An arginine on a helical face of the target, a putative sensor/response hybrid from Alteromonas, held its charged side chain out toward a 119-residue nanobody (VHH). Every structure and every binding outcome described here came from computational prediction, and none was measured.

Target sequence: MSFESTSLWLREKALQRLAGNHALLKRVVEMFIDQIDEKHLTLTTAVSNRNLEDVRFTSHAIKGVSGDVGAEALRQKASSIEILSASGDWNEIEVNVSALASVIDATKSEMAAAHA

Starting nanobody sequence: DVQLVESGGGLVQAGGSLRLSCAASGFTFNDYEMYWGRQAPGKGREWVSGIEADKGVTAYAKSVKGRFTISRDNAKNTLYLQMNNLKPEDTALYYCARPDEKNPRKAYWGQGTQVTVSS

Predicted structure:
Amino acid sequence: MSFESTSLWLREKALQRLAGNHALLKRVVEMFIDQIDEKHLTLTTAVSNRNLEDVRFTSHAIKGVSGDVGAEALRQKASSIEILSASGDWNEIEVNVSALASVIDATKSEMAAAHA
Amino acid sequence: DVQLVESGGGLVQAGGSLRLSCAASGFTFNDYEMYWGRQAPGKGREWVSGIEADKGVTAYAKSVKGRFTISRDNAKNTLYLQMNNLKPEDTALYYCARPDEKNPRKAYWGQGTQVTVSS
């Protein structure tokens, strides 16, 4: 299975939500790229502190910004983490949070290739 | 008022299957993520599975992953749990829950439906 089949970036759906405004999509994607590493760090910190409320809050925020830009793979992973925060199963939470780094990197690469 | 009514429990032999239903009323079902939980005799409540309000992303406890499937029908305000390859340790009172918005470990829940798995 190739990375293209994982729906890393639903660019056309994101563009539709912005009424076809290419310049606005570019700005929203740039904001996402600038902010996502800090949100990821906040999430990993919440896991280190075993703080379920912060895991839920931060995963919800990642889900929201990912959905806004069409980063569907990242949105789905963040949503799974948000749901798992209710379980208290730290092993499953850690596995899913650890997987975020590669999904973030792959998503950024796809977005950068399109803007280049 | 929030009301959650579970059904579909029963006695089943190990390896068997059951499908649980949860009829929801008193709130906008489509706006809320929903959970299944269970409580075995003498134990605390255990989170089993959850499903996203809108787009259907799901998560499962490790003990049921691959055997249970959560789903929802927003047109019928109904949450489902398909339970396959049941084991005696799955014996519990199962209930659906709508989590509190601030603390997902607090929830509105129904009275539950009993699932008993015999060996």

Residues were numbered sequentially along each chain, not by an antibody scheme. The arginine was target R56, and in the starting model it met nanobody E33 and Y35 from CDR1 and P104 from CDR3. The nanobody's CDR2 laid E52, V57 and A59 along the target helix from R75 to L84, while framework W47 covered target I83, L84, A86 and S87. Each step made one change to the nanobody and was compared with the reference, the best design so far.

Step 1 was Y35->P in CDR1, where the tyrosine hydrogen-bonded to target R56 and rested against A86. Predicted affinity decreased sharply, and the variant had no reliable placement on the target. Proline lacks both the aromatic ring and the hydroxyl, and it may also have distorted the strand beneath the loop.

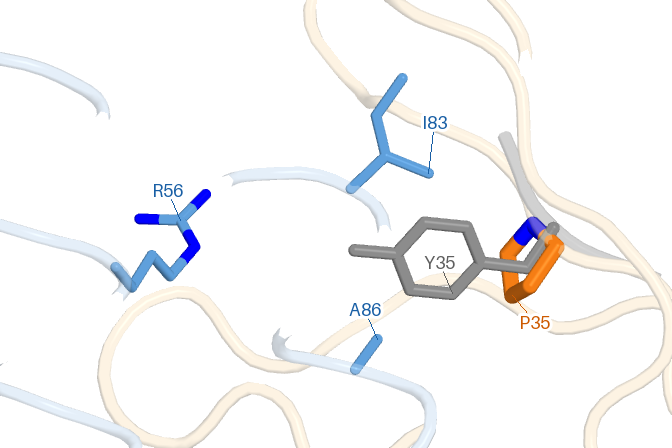
Y35->P near target R56, I83 and A86, with the old side chain gray, the new one orange and target residues blue. Dashes in these pictures mark polar contacts in a single prediction; the discussion ignores those that don't recur across predictions.

Step 2, A107->S, added a hydroxyl to a CDR3 alanine that had no consistent contact with the target. The variant was much less likely to bind, by the model, and its position was uncertain. The contacts did not explain this, though an effect on the base of the loop was possible.

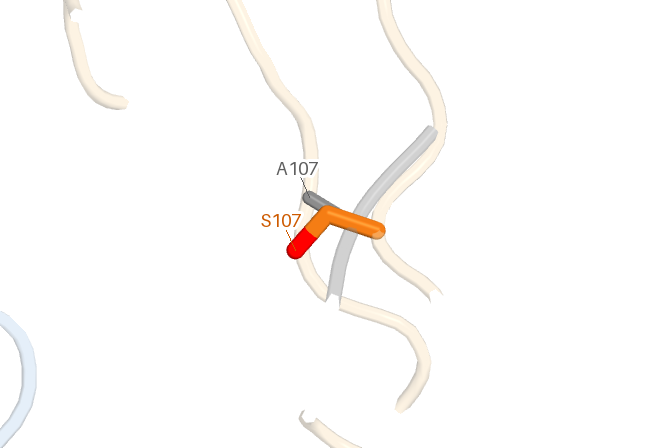
A107->S overlaid on the reference pose, with no target residue near enough to draw.

In step 3, V57->N replaced the CDR2 valine that lay against target Q76, S79 and S80. Computed binding went down steeply, and no convincing complex formed. Although those target residues are polar, the valine probably fitted their helix by shape, whereas an amide would need well-placed hydrogen-bond partners to repay its burial.

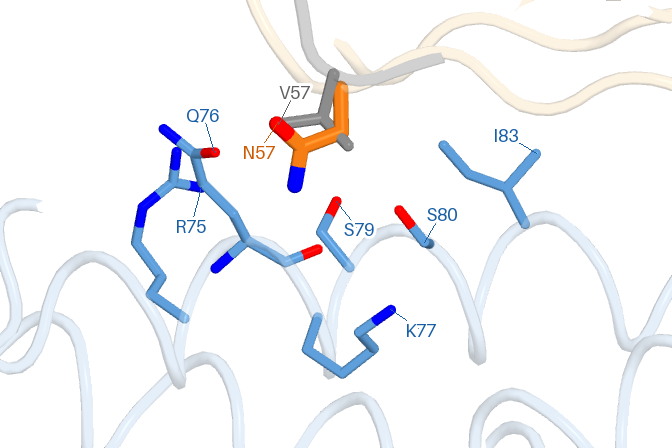
V57->N on the reference pose, beside target R75, Q76, K77, S79, S80 and I83.

Step 4 reversed a CDR1 charge with E33->R. The glutamate formed a salt bridge with target R56 but also sat near the negative E82. The modelled interaction got far weaker, with no dependable binding geometry. Any attraction to E82 was presumably outweighed by losing the bridge and setting one arginine against another.

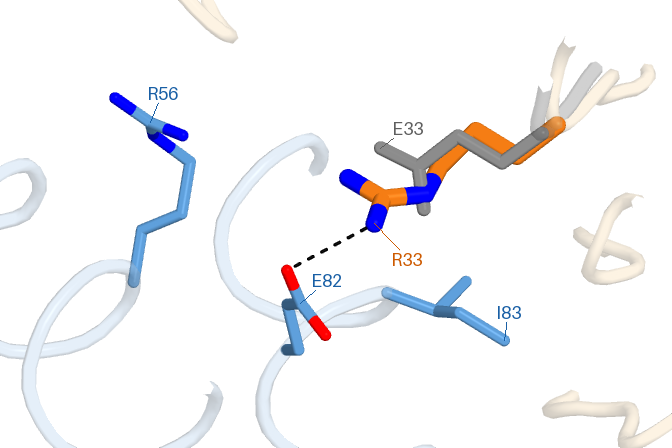
E33->R with target R56, E82 and I83.

Step 5, Y35->F, kept the CDR1 ring that touched target A86 and removed the hydroxyl that bonded to R56. This was predicted to diminish binding greatly. The nanobody could not be placed with confidence, which suggested that a ring alone was insufficient and that the polar tip mattered.

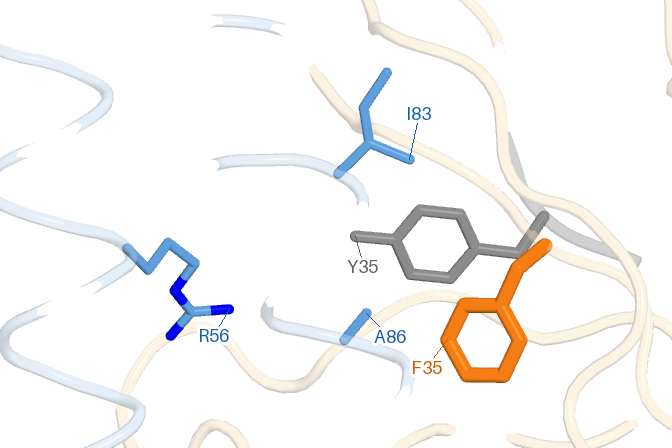
Y35->F with target R56, I83 and A86.

For step 6 the change was E52->Y in CDR2, where the glutamate made a salt bridge with target R75 and a hydrogen bond to S79. Predicted affinity decreased, and no trustworthy arrangement emerged. Tyrosine can form hydrogen bonds, but its bulky neutral ring was probably a poor substitute for a carboxylate facing arginine.

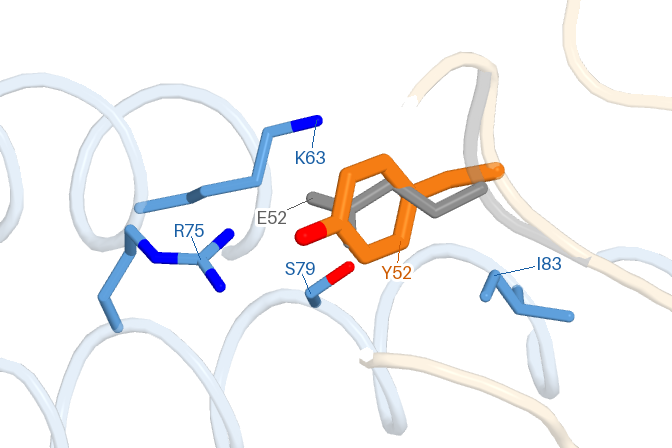
E52->Y overlaid on the reference pose, near target K63, R75, S79 and I83.

Step 7, V57->T, exchanged a methyl for a hydroxyl where CDR2 met target Q76, S79 and S80. By the model, the variant was far less likely to bind, and its orientation was unresolved. Because threonine has nearly the shape of valine, the result pointed to a need for a nonpolar surface, in line with the asparagine variant.

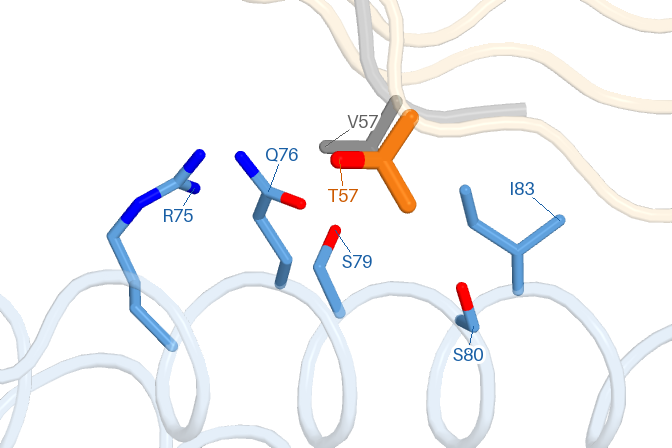
V57->T among target R75, Q76, S79, S80 and I83.

Step 8 put R105->L into CDR3, at an arginine with no persistent target partner. Computed binding went down by a wide margin, leaving no credible complex. No lost contact accounted for this; the arginine may have supported the loop's shape or its charge balance.

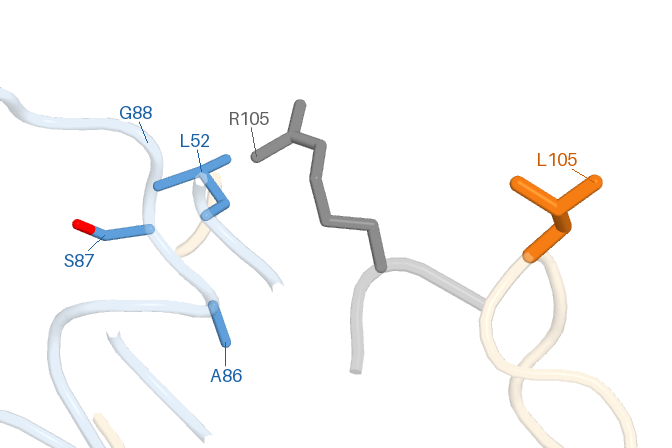
R105->L on the reference pose, with target L52, A86, S87 and G88.

Step 9 put K102->R into the same loop, at a lysine that likewise had no persistent target partner. Predicted affinity increased, and this variant became the reference. The new arginine only grazed target E53 and R56, but the backbone of nanobody E101 gained a hydrogen bond to R56, and nanobody P104 settled against target L52 and S85. The benefit therefore seemed to come from a better-seated CDR3, with the positive charge retained, more than from the arginine's own contacts.

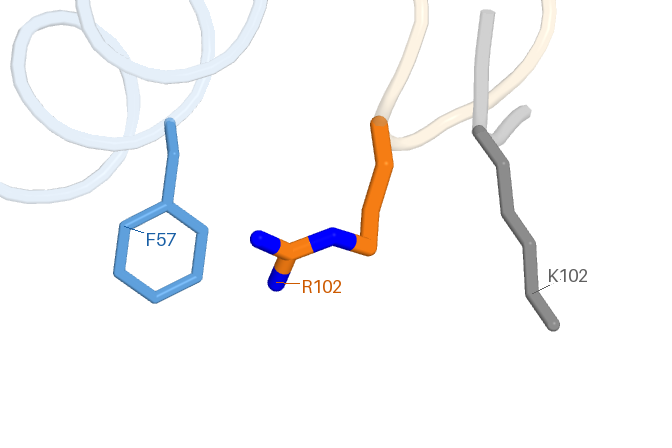
K102->R beside target F57.

With R102 carried forward, step 10 was P99->Y, at a CDR3 proline that leaned on target R56. The modelled interaction got much weaker, and the binding mode became uncertain. A large ring may have crowded R56, and the loop also lost proline's restraint on its backbone.

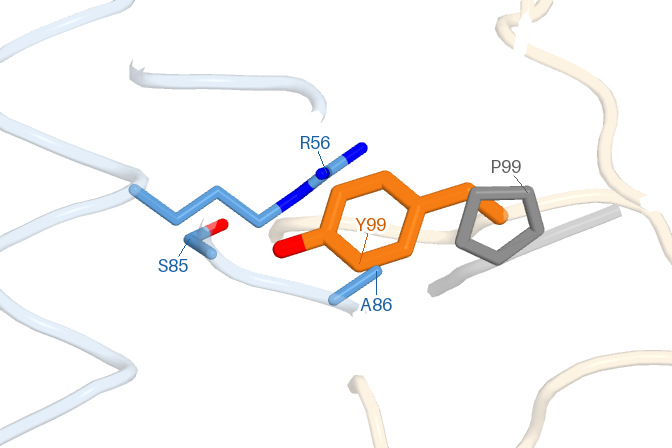
P99->Y overlaid on the reference pose, near target R56, S85 and A86.

In step 11, E52->R replaced the CDR2 glutamate that paired with target R75 and bonded to S79. The change was predicted to diminish binding severely, and it gave no well-defined complex. A positive side chain facing R75 probably turned attraction into repulsion.

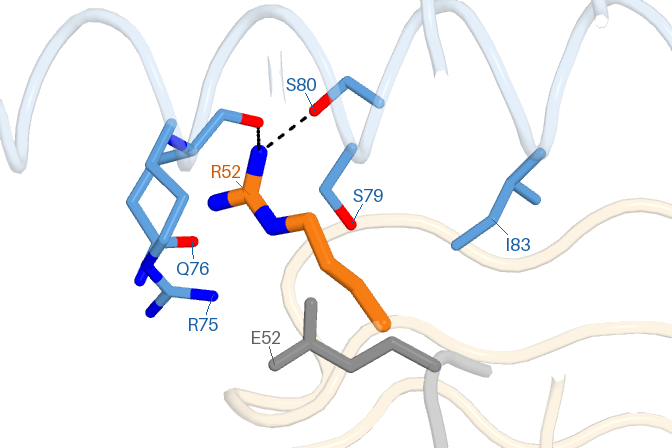
E52->R with target R75, Q76, S79, S80 and I83.

Step 12, P99->T, placed a small branched residue where the CDR3 proline touched target R56. Predicted affinity decreased markedly, with no secure placement of the nanobody. Since both threonine and tyrosine fared badly, bulk alone was an unlikely cause, and proline's rigid backbone or its particular fit against R56 seemed more important.

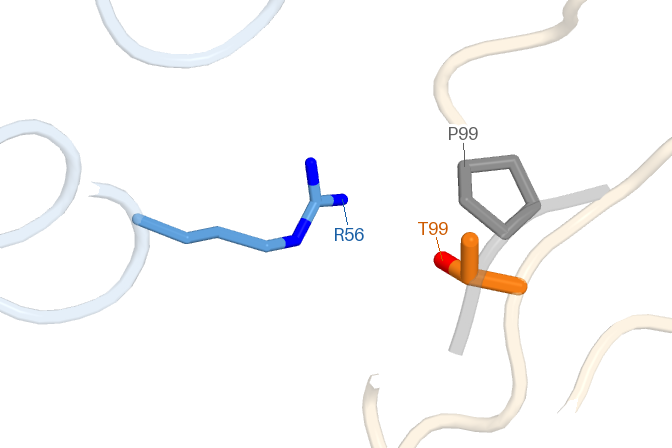
P99->T on the reference pose, next to target R56.

Step 13 shortened a CDR1 acid with E33->D. The glutamate bridged to target R56 while lying close to E82. Computed binding went down. The aspartate remained near E82 but no longer formed the bridge, and a new salt bridge between nanobody E52 and target K63 did not compensate. One methylene shorter, the side chain apparently kept the repulsion while falling short of its partner.

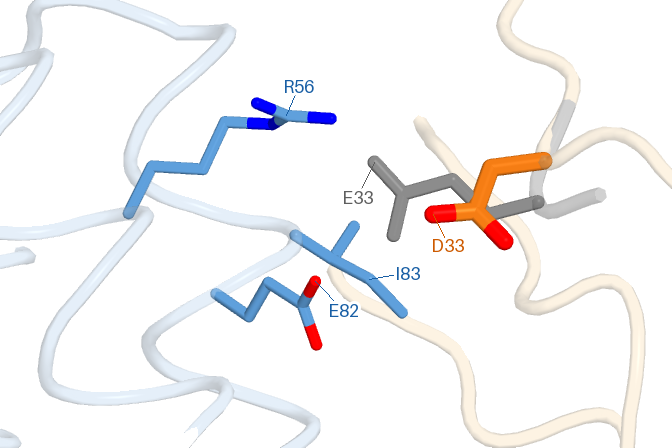
E33->D with target R56, E82 and I83.

Step 14 was N103->H, at a CDR3 asparagine that lay against target E53. The model made this variant much less likely to bind and offered no reliable geometry for it. The larger, rigid imidazole may not have fitted the space that the compact amide occupied.

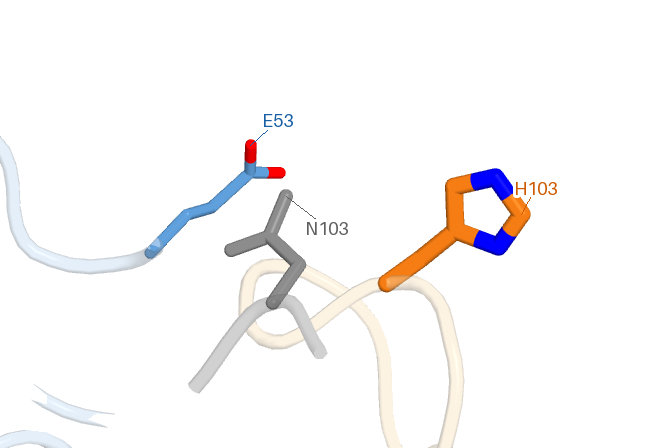
N103->H overlaid on the reference pose, beside target E53.

In step 15, I51->Y enlarged a CDR2 residue that only brushed target I83. The modelled interaction got considerably weaker, and no clear docking arrangement remained. So marginal a contact hardly explained the loss. This position usually points into a nanobody's core, where tyrosine could have displaced the strand carrying E52.

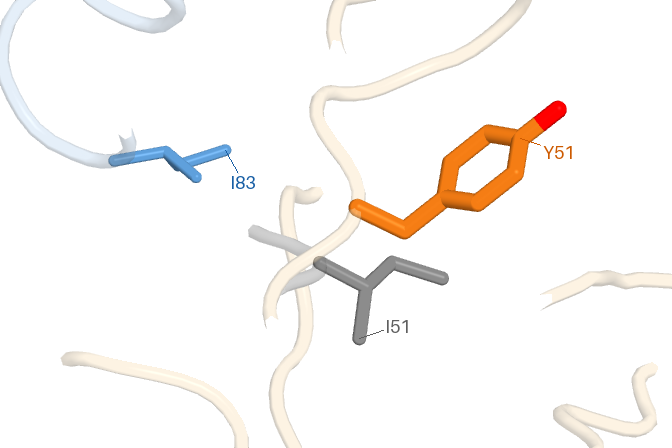
I51->Y near target I83.

Step 16 applied Y35->F to the R102 reference, in which the CDR1 tyrosine still rested on target A86 but showed no hydrogen bond to R56. Computed binding again went down sharply, without a convincing complex. Loss of that bond could therefore not be the whole explanation at this position. The hydroxyl may also have helped to organize neighbouring nanobody residues.

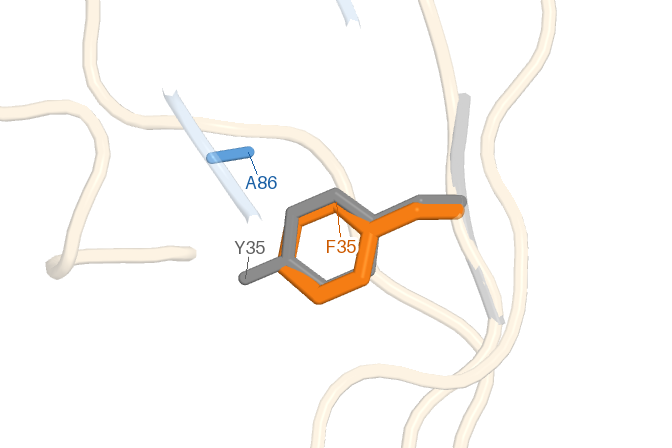
Y35->F beside target A86.

Step 17, E52->H, exchanged the CDR2 partner of target R75 and S79 for a mostly neutral ring. Predicted affinity decreased greatly, and the nanobody's position was poorly defined. Tyrosine, arginine and histidine had each removed the negative charge, making the lost pairing with R75 the simplest common explanation.

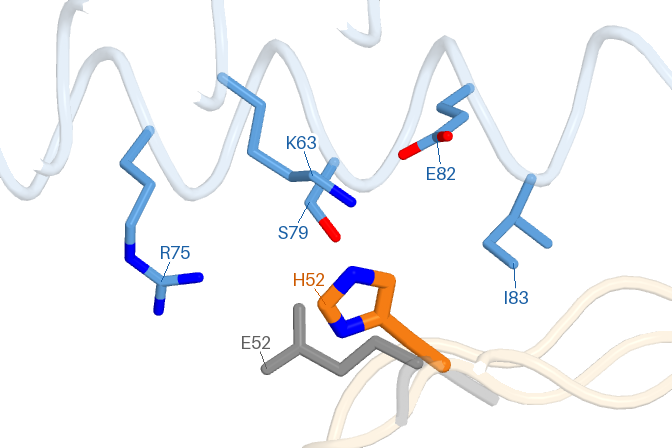
E52->H among target K63, R75, S79, E82 and I83.

Step 18, K55->G, removed the side chain of a CDR2 lysine that made no lasting contact with the target. The change was predicted to boost binding strongly, and the variant became the reference. Glycine made no lasting contact either, but nanobody E33 now pressed against target I83, and nanobody R102 against target F57. The effect thus appeared indirect. Glycine tolerates backbone angles that strain other residues, so it may have relaxed the CDR2 turn and let the whole binding face sit more closely.

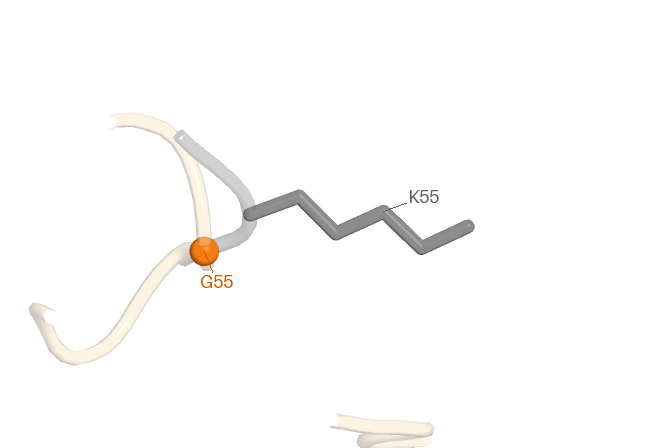
K55->G, with no target residue near enough to draw.

With G55 also carried forward, step 19 was R102->D, at the CDR3 arginine that lay against target F57. The modelled interaction got far weaker. The aspartate just skimmed target E53, while nanobody E33 lost its contact with I83, and target R56 lost both its packing with nanobody P99 and its hydrogen bond to the D100 backbone. A short acid probably could not cover the F57 ring as arginine did, and repulsion from E53 may have unseated the loop.

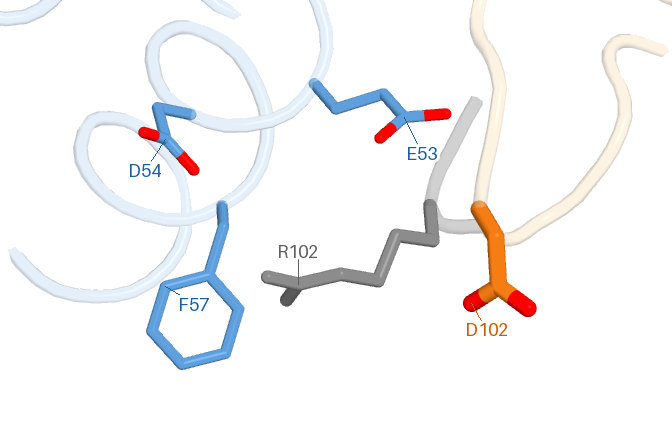
R102->D with target E53, D54 and F57.

The best design overall was the step 18 variant, which combined K102->R and K55->G. By the model, it was far more likely to bind than the starting nanobody, and its interface was predicted with confidence.

Final nanobody sequence: DVQLVESGGGLVQAGGSLRLSCAASGFTFNDYEMYWGRQAPGKGREWVSGIEADGGVTAYAKSVKGRFTISRDNAKNTLYLQMNNLKPEDTALYYCARPDERNPRKAYWGQGTQVTVSS

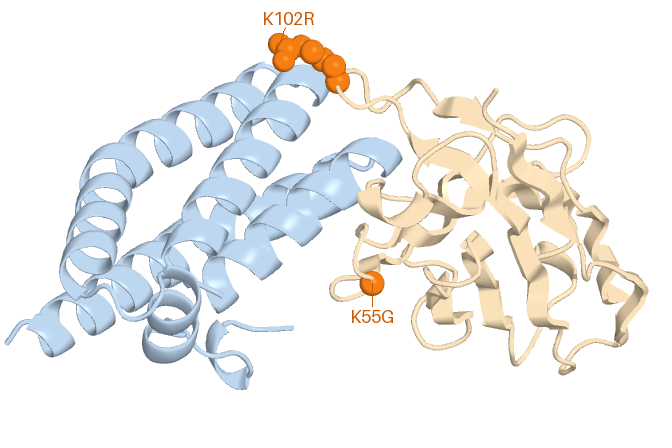
The whole final complex, with the target pale blue, the nanobody pale orange and the changes K55->G and K102->R marked by orange spheres.

The predictions favored a binder that surrounded target R56 and supplied an acid to target R75. Around R56, this meant a glutamate at nanobody position 33, long enough to form the salt bridge, a proline at 99, and a CDR3 whose D100 and E101 backbone offered hydrogen bonds. For R75 it meant a glutamate at 52, which also bonded to target S79. Along the same target helix, the models preferred nonpolar valine at nanobody position 57 and tyrosine, hydroxyl included, at 35. Nanobody W47, A59 and P104 together covered target I83 through S87, although no step varied them.

In the loops, the predictions favored arginine at nanobody position 102 against target F57, a compact asparagine at 103 hydrogen-bonded to target E53, and glycine at 55 in the CDR2 turn. They weighed against shortening or reversing the acid at 33, removing the acid at 52, adding polarity at 57, replacing the proline at 99, and placing an acid at 102. They also favored keeping nanobody I51, R105 and A107, which had little or no target contact when changed, yet whose replacement greatly decreased predicted affinity.